# The tryptophan loop and helical face of a WXG100 protein

A tryptophan in the loop between two helices is the landmark of this site. It belongs to the Trp-X-Gly motif that names the target, a WXG100 family type VII secretion target from Mycobacteriaceae. The binder was a helical miniprotein of 71 residues.

Target sequence: MSDVLKVDIDGLSAGSSKMAEQSTALSAAHGQSVSSVGAAQSGWVGSSAQALSSLTEHWNTLTAKHTAALDHQAAGMDTSAKMFSYMEERNAETLKAVGEQADRTT

Starting binder sequence: SPSSFIVVILMDQIKSLIKLVREEKDPADKKPLKAILKDQAERAKQLIKDSDDPEDAEEAKKLLDEVEKEI

Predicted starting complex, target first:
Amino acid sequence: MSDVLKVDIDGLSAGSSKMAEQSTALSAAHGQSVSSVGAAQSGWVGSSAQALSSLTEHWNTLTAKHTAALDHQAAGMDTSAKMFSYMEERNAETLKAVGEQADRTT
Amino acid sequence: SPSSFIVVILMDQIKSLIKLVREEKDPADKKPLKAILKDQAERAKQLIKDSDDPEDAEEAKKLLDEVEKEI
Repeated sequence: MSDVLKVDIDGLSAGSSKMAEQSTALSAAHGQSVSSVGAAQSGWVGSSAQALSSLTEHWNTLTAKHTAALDHQAAGMDTSAKMFSYMEERNAETLKAVGEQADRTT
Repeated sequence: SPSSFIVVILMDQIKSLIKLVREEKDPADKKPLKAILKDQAERAKQLIKDSDDPEDAEEAKKLLDEVEKEI
């Protein structure tokens, strides 16, 4: 049971949490941008209002893309951390079984 | 801190708003666009103060100088 493997697993879990936090922060920042647009658009009509609405739709698409990518990276890091944890448990069980029958594997 | 992605996104939004302000010829329609641009620029100023990335901070400073020309 190597300290190097535990450090790598903890690093993956911490990285996953940081990516999820970035996704949440990005969604919140986008909400602030939408709020600014909404406050300015009250009672306003015309071609510039339509151009701004189209720009806001573009920001929605970009935010969805970036948050999806961050969430996907977070999920991958979390899955990797769980896979390495399972492999560490299985390796420990294998070493115990080998040691009970013969010399320990080093 | 996770602010690096937010700074990049906010700068892109500011660039887009500058284009809308420049393309709008009616002062009555420029006014709400400028209000949004001012709000986003203030957010960017706050994020720059917290940024540890000098390249993002320098790019954001140049963009904020451009904003001052439009408002």

Every structure and outcome here was computed, and none was measured at the bench.

In the starting model, binder helix 1 ran along target Leu26, His66, Trp59, Leu55 and Leu52. Binder helix 2 reached from the target's loop tryptophan, Trp44, to its Gln32 and Ser33. Each design was made from the best design so far and compared with it, and all mutations were in the binder.

## The binder's helices and the target's face

The first design carried Asp65Ala, in helix 3, where the aspartate had no steady contact with the target. Were the binder to take on this mutation, the predicted result would be essentially no change in binding. The alanine was equally uninvolved, which probably explains why the lost charge went unnoticed. It was not kept.

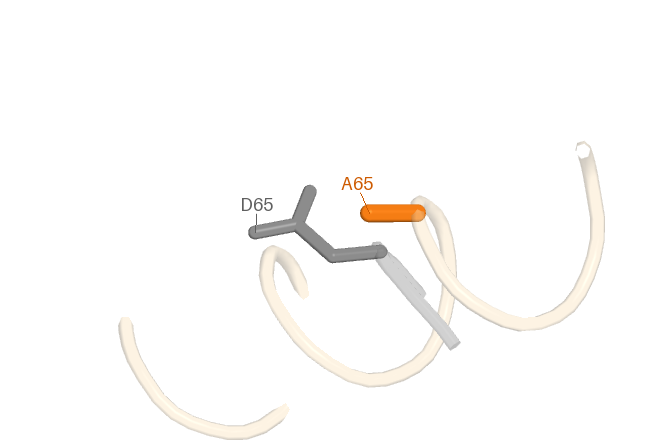
Asp65Ala, with no target residue near enough to draw; close-ups show the old side chain in gray, the new one in orange and target residues in blue. Dashes in these pictures mark polar contacts in a single prediction; a bond that most other predictions lack is treated as absent in the text.

In Ile9Val/Leu20Tyr/Arg43Lys, the isoleucine had rested on target Leu26 and His66, and the leucine on Leu52. The arginine had hydrogen-bonded to target Gln32, Ser33 and the backbone of Ala29. The variant's affinity was estimated to be far below that of the starting binder. No reliable pose emerged, so shortening a hydrophobic side chain, enlarging another and removing the guanidinium group all remained possible causes.

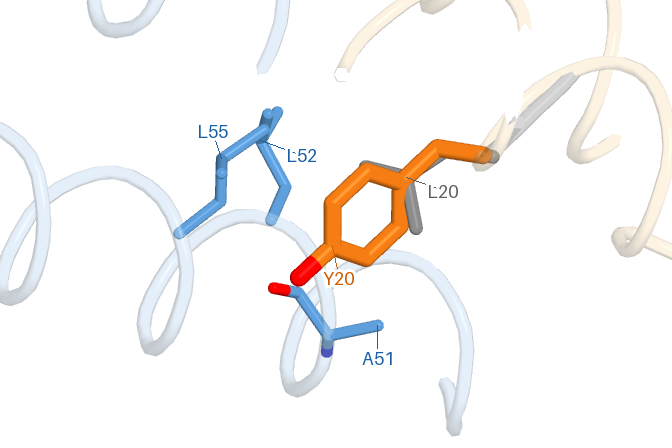
Leu20Tyr near target Ala51, Leu52 and Leu55, with the variant laid onto the earlier design's pose.

Gln13Arg/Leu17Ile/Leu20Gln altered the middle of helix 1. Binder Gln13 had hydrogen-bonded to target Ser33 and, like Leu17, lain against Trp59, while Leu20 met Leu52. Introducing these mutations decreased the predicted affinity, and the binder's placement became uncertain. A new charge and a new amide may have suited this largely hydrophobic patch poorly, although neither was tested alone.

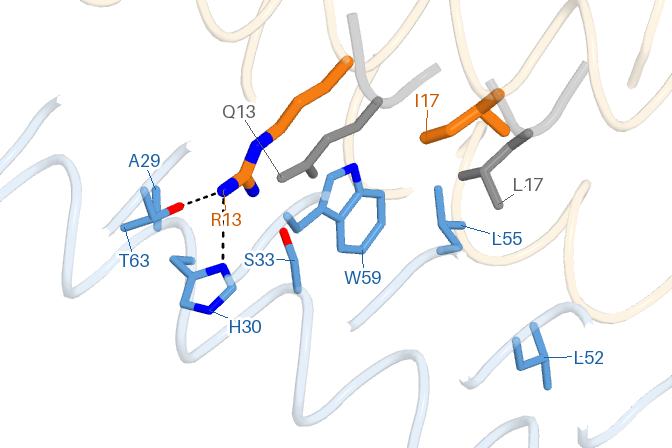
Gln13Arg and Leu17Ile with target Ala29, His30, Ser33, Leu52, Leu55, Trp59 and Thr63.

Glu24Asp/Leu33Ile/Arg43Gln changed the glutamate that hydrogen-bonded to target Ser48, the leucine against Trp44 and the arginine beside Gln32 and Ser33. This binder was a much weaker predicted hit than the starting design, which remained the best so far. It had no dependable pose. The shorter polar side chains may have fallen short of their partners, but the reshaped leucine could also have contributed.

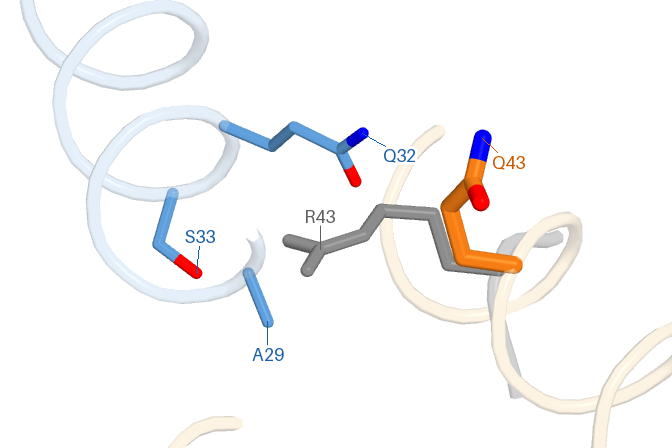
Arg43Gln near target Ala29, Gln32 and Ser33, with the variant laid onto the earlier design's pose.

## From target Trp44 to Gln32

Pro32Lys replaced a proline in helix 2 that sat against target Trp44. With this mutation, the modelled result was an improvement in binding, and the design became the best so far. The lysine still touched Trp44, now joined by binder Ile36, which left target Val37. Binder Gln40 gained a hydrogen bond to the Ser33 backbone, while Arg43 lost those to Ala29 and Gln32. Lysine can lay its methylene chain along an indole ring and suits a helix better than proline, and either property may have helped.

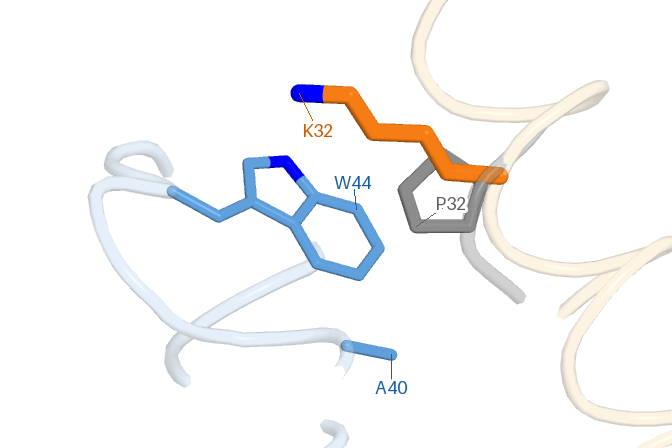
Pro32Lys beside target Ala40 and Trp44.

Pro2Tyr/Leu20Ile/Arg43Tyr changed residues that had contacted target Gln22, Leu52 and Gln32, respectively. The variant's estimated affinity was lower than that of the best design so far. Binder Tyr2 covered target Gln22 and Ala25, Ile20 met Ala51 in place of Leu52, and Tyr43 lay on Ala29 and Gln32. Binder Asp39 lost its hydrogen bond to target Ser36. The added aromatic surface apparently failed to make up for what was given away.

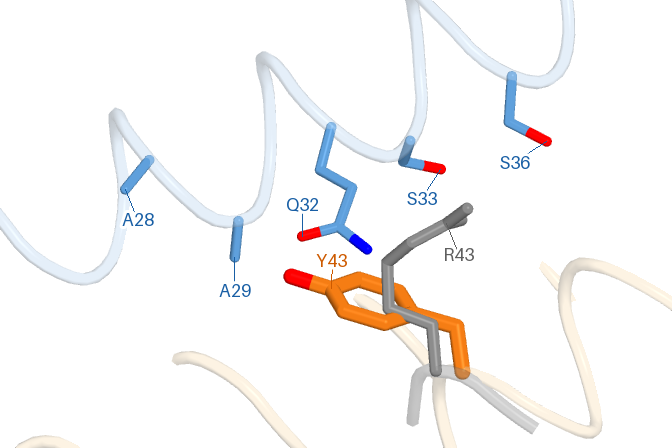
Arg43Tyr with target Ala28, Ala29, Gln32, Ser33 and Ser36.

In Glu24Asp/Asp39Pro/Arg43Phe, the two acidic residues had hydrogen-bonded to target Ser48 and Ser36, respectively, and the arginine had leaned on Gln32. Introducing the mutations reduced the computed affinity. Binder Asp24 kept the bond to Ser48, but Pro39 had no steady partner and Phe43 moved to target Ala29. Binder Ile36 left Trp44, and Gln40 loosened its contact with Ser33. A proline within helix 2 may have distorted it, though the loss of the arginine was another candidate.

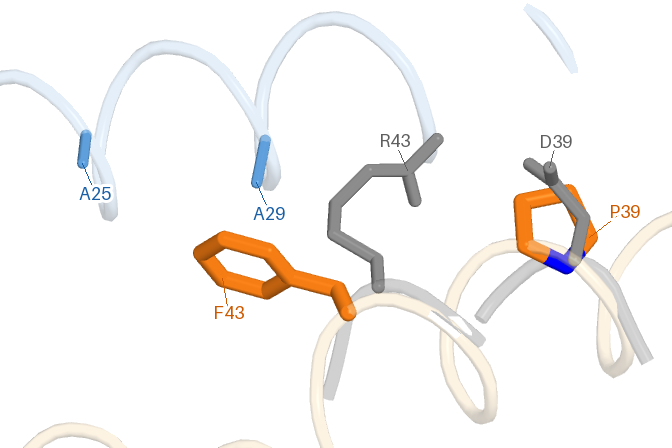
Arg43Phe and Asp39Pro with target Ala25 and Ala29, the old binder laid onto the new pose.

Leu33Phe enlarged a side chain whose only target partner had been Trp44. The resulting binder was a stronger predicted hit and became the best design so far. The phenylalanine bridged target Trp44, Ser48 and Leu52, suggesting that its broad ring filled a space that leucine could not. Binder Ile36 left Trp44, but further away Ile9 and Asp12 reached target Leu62, and Asp12 hydrogen-bonded to His58.

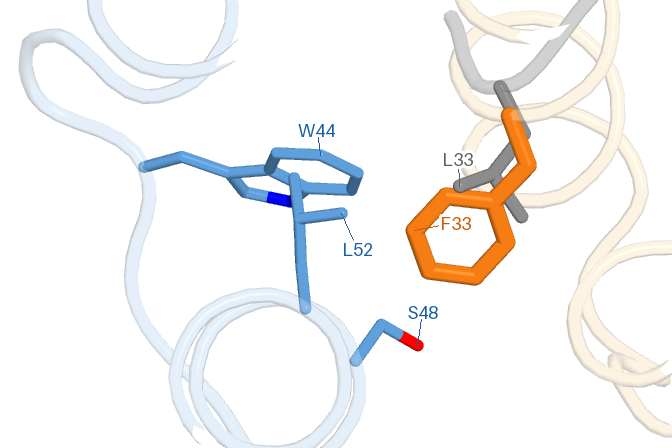
Leu33Phe among target Trp44, Ser48 and Leu52.

## Around target Gln22 and Leu26

Phe5Tyr added a hydroxyl to the ring that rested on target Leu70. The modelled result was no appreciable change in binding, and the mutation was left behind. The tyrosine touched target Leu26 as well as Leu70, so there seemed to be room for the hydroxyl but little to gain from it.

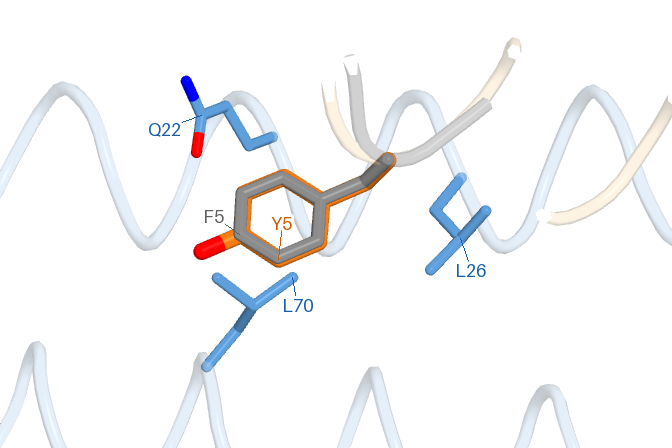
Phe5Tyr near target Gln22, Leu26 and Leu70.

Pro2Ala/Ile6Val/Phe33Leu trimmed the proline on target Gln22, the isoleucine on Ala25 and Leu26, and the ring spanning Trp44, Ser48 and Leu52. Affinity was estimated to fall below that of the best design so far. Binder Ala2 only grazed Gln22, whereas Val6 kept its partners and added Ala29. Binder Leu33 reached Trp44 alone, and the contacts with target His58 and Leu62 disappeared. Reversing the earlier, individually favorable Leu33Phe was the likeliest cause.

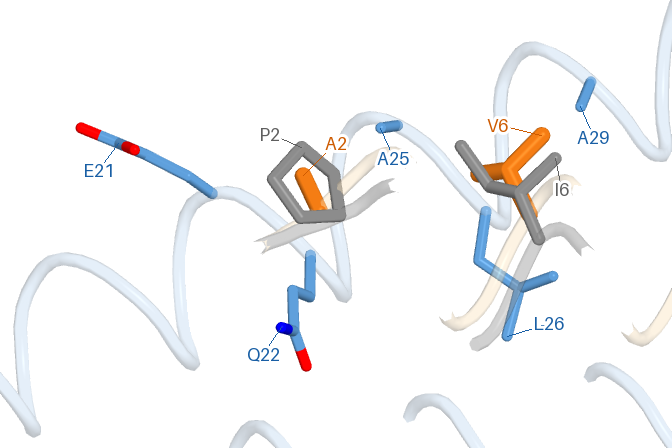
Ile6Val and Pro2Ala with target Glu21, Gln22, Ala25, Leu26 and Ala29.

Ser3Pro/Phe5Ala/Ile6Val changed a loop serine with no steady target contact, the ring on target Leu70 and the isoleucine on Ala25 and Leu26. Introducing the set increased the predicted affinity, and all three mutations were carried forward. Binder Pro3 stayed clear of the target, Val6 held the same partners, and Ala5 gave up Leu70 while forming a backbone hydrogen bond with Gln22. Smaller side chains may have let this end settle more comfortably, or proline may have steadied the start of the helix. No single mutation could be credited.

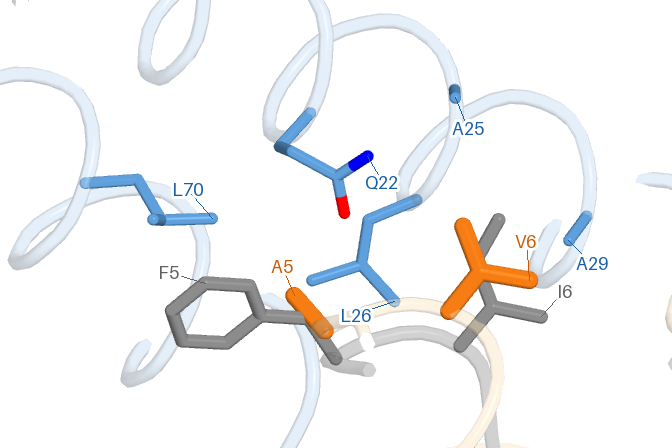
Ile6Val and Phe5Ala with target Gln22, Ala25, Leu26, Ala29 and Leu70.

Ile9Met put a flexible chain in place of a branched one that contacted target Leu26, Leu62 and His66. This binder was a predicted hit comparable to the best design so far and did not replace it. The methionine kept Leu26 but turned toward Ala29 and His30, while binder Ser16 lost a hydrogen bond to target Trp59. One set of packing partners appeared to substitute for another.

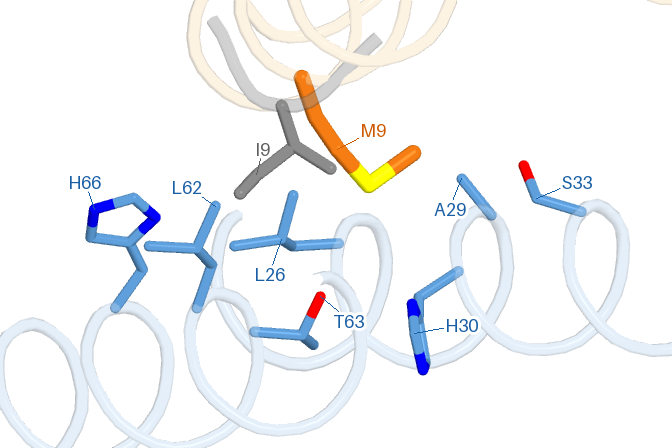
Ile9Met among target Leu26, Ala29, His30, Ser33, Leu62, Thr63 and His66.

## Target Ser33, Ser48 and the edges of the site

Gln40Ile removed an amide that had both packed against and hydrogen-bonded to target Ser33. The computed result was about the same binding, and the glutamine was retained. The isoleucine lay on target Ser33 and Trp59, plausibly repaying the lost bond with hydrophobic contact. Elsewhere, the links from binder Ala5 to Gln22, Ser16 to Trp59 and Leu20 to Ala51 dropped out, while Ile36 reached target Val37 and Asp39 bonded to Ser36.

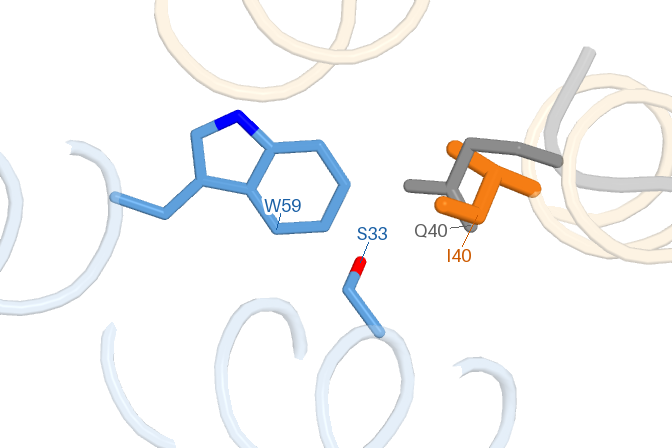
Gln40Ile beside target Ser33 and Trp59.

Glu24Lys reversed the charge of the loop residue that hydrogen-bonded to target Ser48. The variant's estimated affinity was lower than that of the best design so far. The lysine merely brushed target Ser47 and Ala51, and binder Ser16 and Leu20 slipped off Leu55 and Leu52. A carboxylate can accept a hydrogen bond from serine and a charged lysine cannot, so the glutamate may have helped seat this end of helix 1.

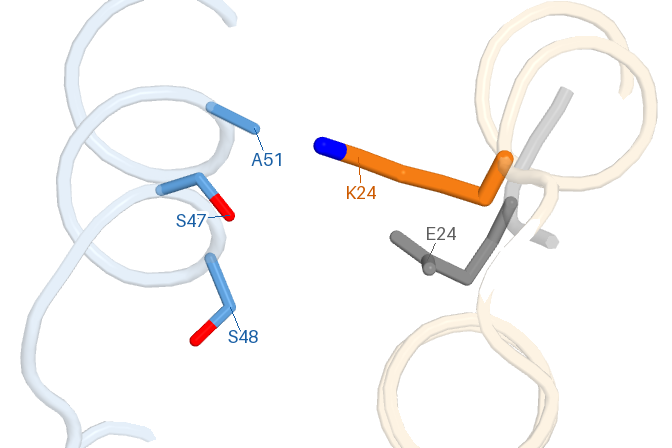
Glu24Lys near target Ser47, Ser48 and Ala51.

Arg43Ile replaced the long, charged side chain lying across target Gln32 and Ser33. Introducing it sharply decreased the predicted affinity. The isoleucine touched only Gln32, and binder Leu47 came against target Ala29. The links to Gln22, Trp59 and Ala51 that had dropped out with Gln40Ile did so again, which made them a poor explanation. Arginine's reach and guanidinium group probably suited this polar patch, in keeping with the earlier designs that replaced it, but the contacts did not fully explain so large a loss.

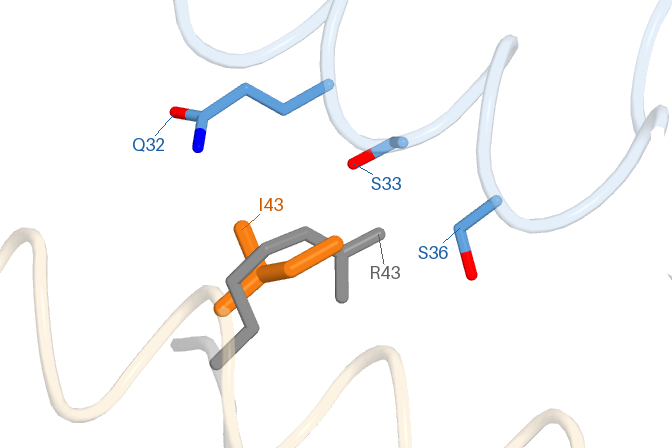
Arg43Ile beside target Gln32, Ser33 and Ser36.

Ala28Lys added a charge in helix 2, where the alanine had no steady target partner. The binder was predicted to be a hit on a par with the best design so far, and the mutation was not adopted. The lysine found no partner either and presumably remained in solvent.

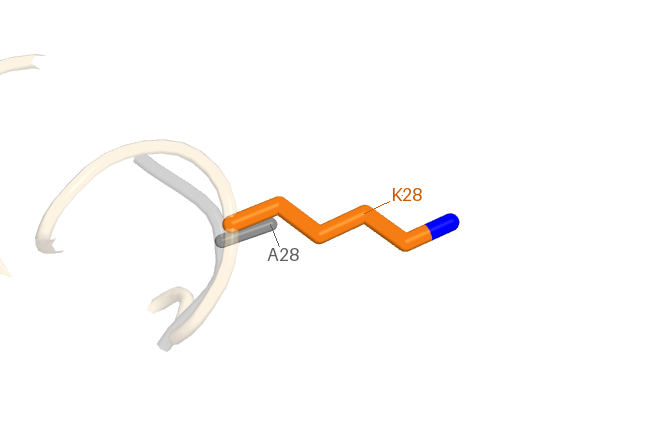
Ala28Lys, with no target residue near enough to draw.

Ala5Leu restored bulk at the residue that had the backbone hydrogen bond with target Gln22. The modelled result was a loss of binding. The leucine packed against target Leu26, His66 and Leu70, but the Gln22 bond vanished, as did contacts further along helix 1 with Leu55, Trp59 and Leu62. A large side chain here may have shifted the helix, a reading compatible with the earlier gain when phenylalanine gave way to alanine.

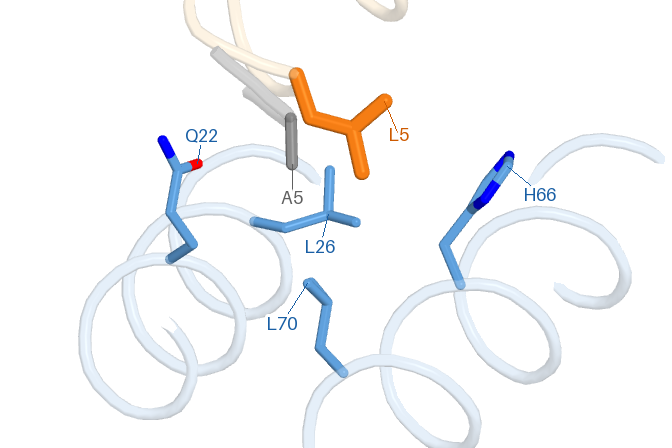
Ala5Leu among target Gln22, Leu26, His66 and Leu70.

Glu24Asp/Ala28Lys/Asp29Asn changed the uninvolved alanine and two acidic residues that hydrogen-bonded to target Ser48, of which Asp29 also lay against Trp44 and Ser48. The variant's affinity was estimated to be far lower than that of the best design so far. Binder Asp24 and Lys28 had no steady partners, Asn29 kept only the hydrogen bond, and Leu20 left target Ala51 and Leu52. Since Ala28Lys alone had been neutral, the acidic positions were the likelier cause. Asp24 had reached Ser48 in an earlier design, however, so its shorter length was not a complete explanation.

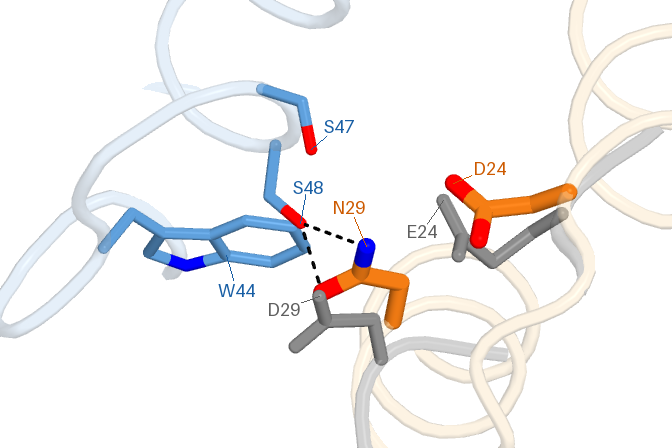
Asp29Asn and Glu24Asp near target Trp44, Ser47 and Ser48.

## The interface as a whole

The best design overall carried Ser3Pro/Phe5Ala/Ile6Val/Pro32Lys/Leu33Phe. It was predicted to bind far better than the starting binder, with a confidently modelled interface.

Final binder sequence: SPPSAVVVILMDQIKSLIKLVREEKDPADKKKFKAILKDQAERAKQLIKDSDDPEDAEEAKKLLDEVEKEI

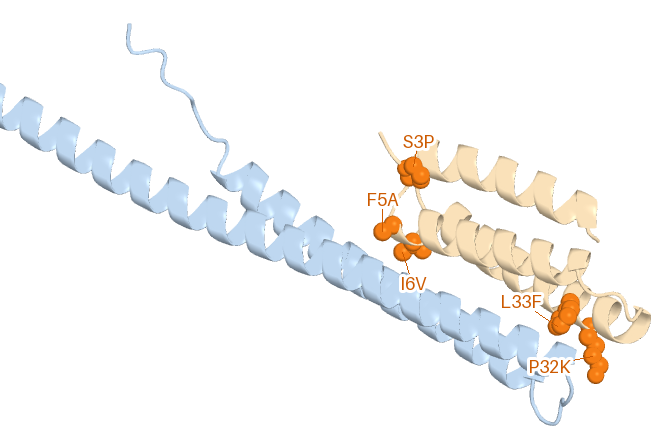
The final complex, with the target in pale blue, the binder in pale orange and side chains that differ from the start as orange spheres.

At target Trp44, the predictions favored lysine over proline at binder position 32 and phenylalanine over leucine at 33, where the ring also reached Ser48 and Leu52. They favored keeping the acidic Glu24 and Asp29 beside target Ser48, and Arg43 across target Gln32 and Ser33.

Along helix 1, the favored design placed hydrophobic Val6 and Ile9 on target Leu26, Leu17 on Leu55 and Trp59, and Leu20 on Ala51 and Leu52. Binder Gln13 and Ser16 supplied hydrogen bonds to target Ser33 and Trp59, although neither was varied alone. Alanine was preferred to leucine at position 5. There was latitude for methionine at 9, isoleucine at 40, and the changes tried away from the interface at 28 and 65.

The predictions argued most strongly against replacing Arg43, and also against a positive charge at 24 or altering both acidic residues together. Proline at 39 and replacements of Leu20 appeared only in combinations with weaker predicted binding, so they called for caution.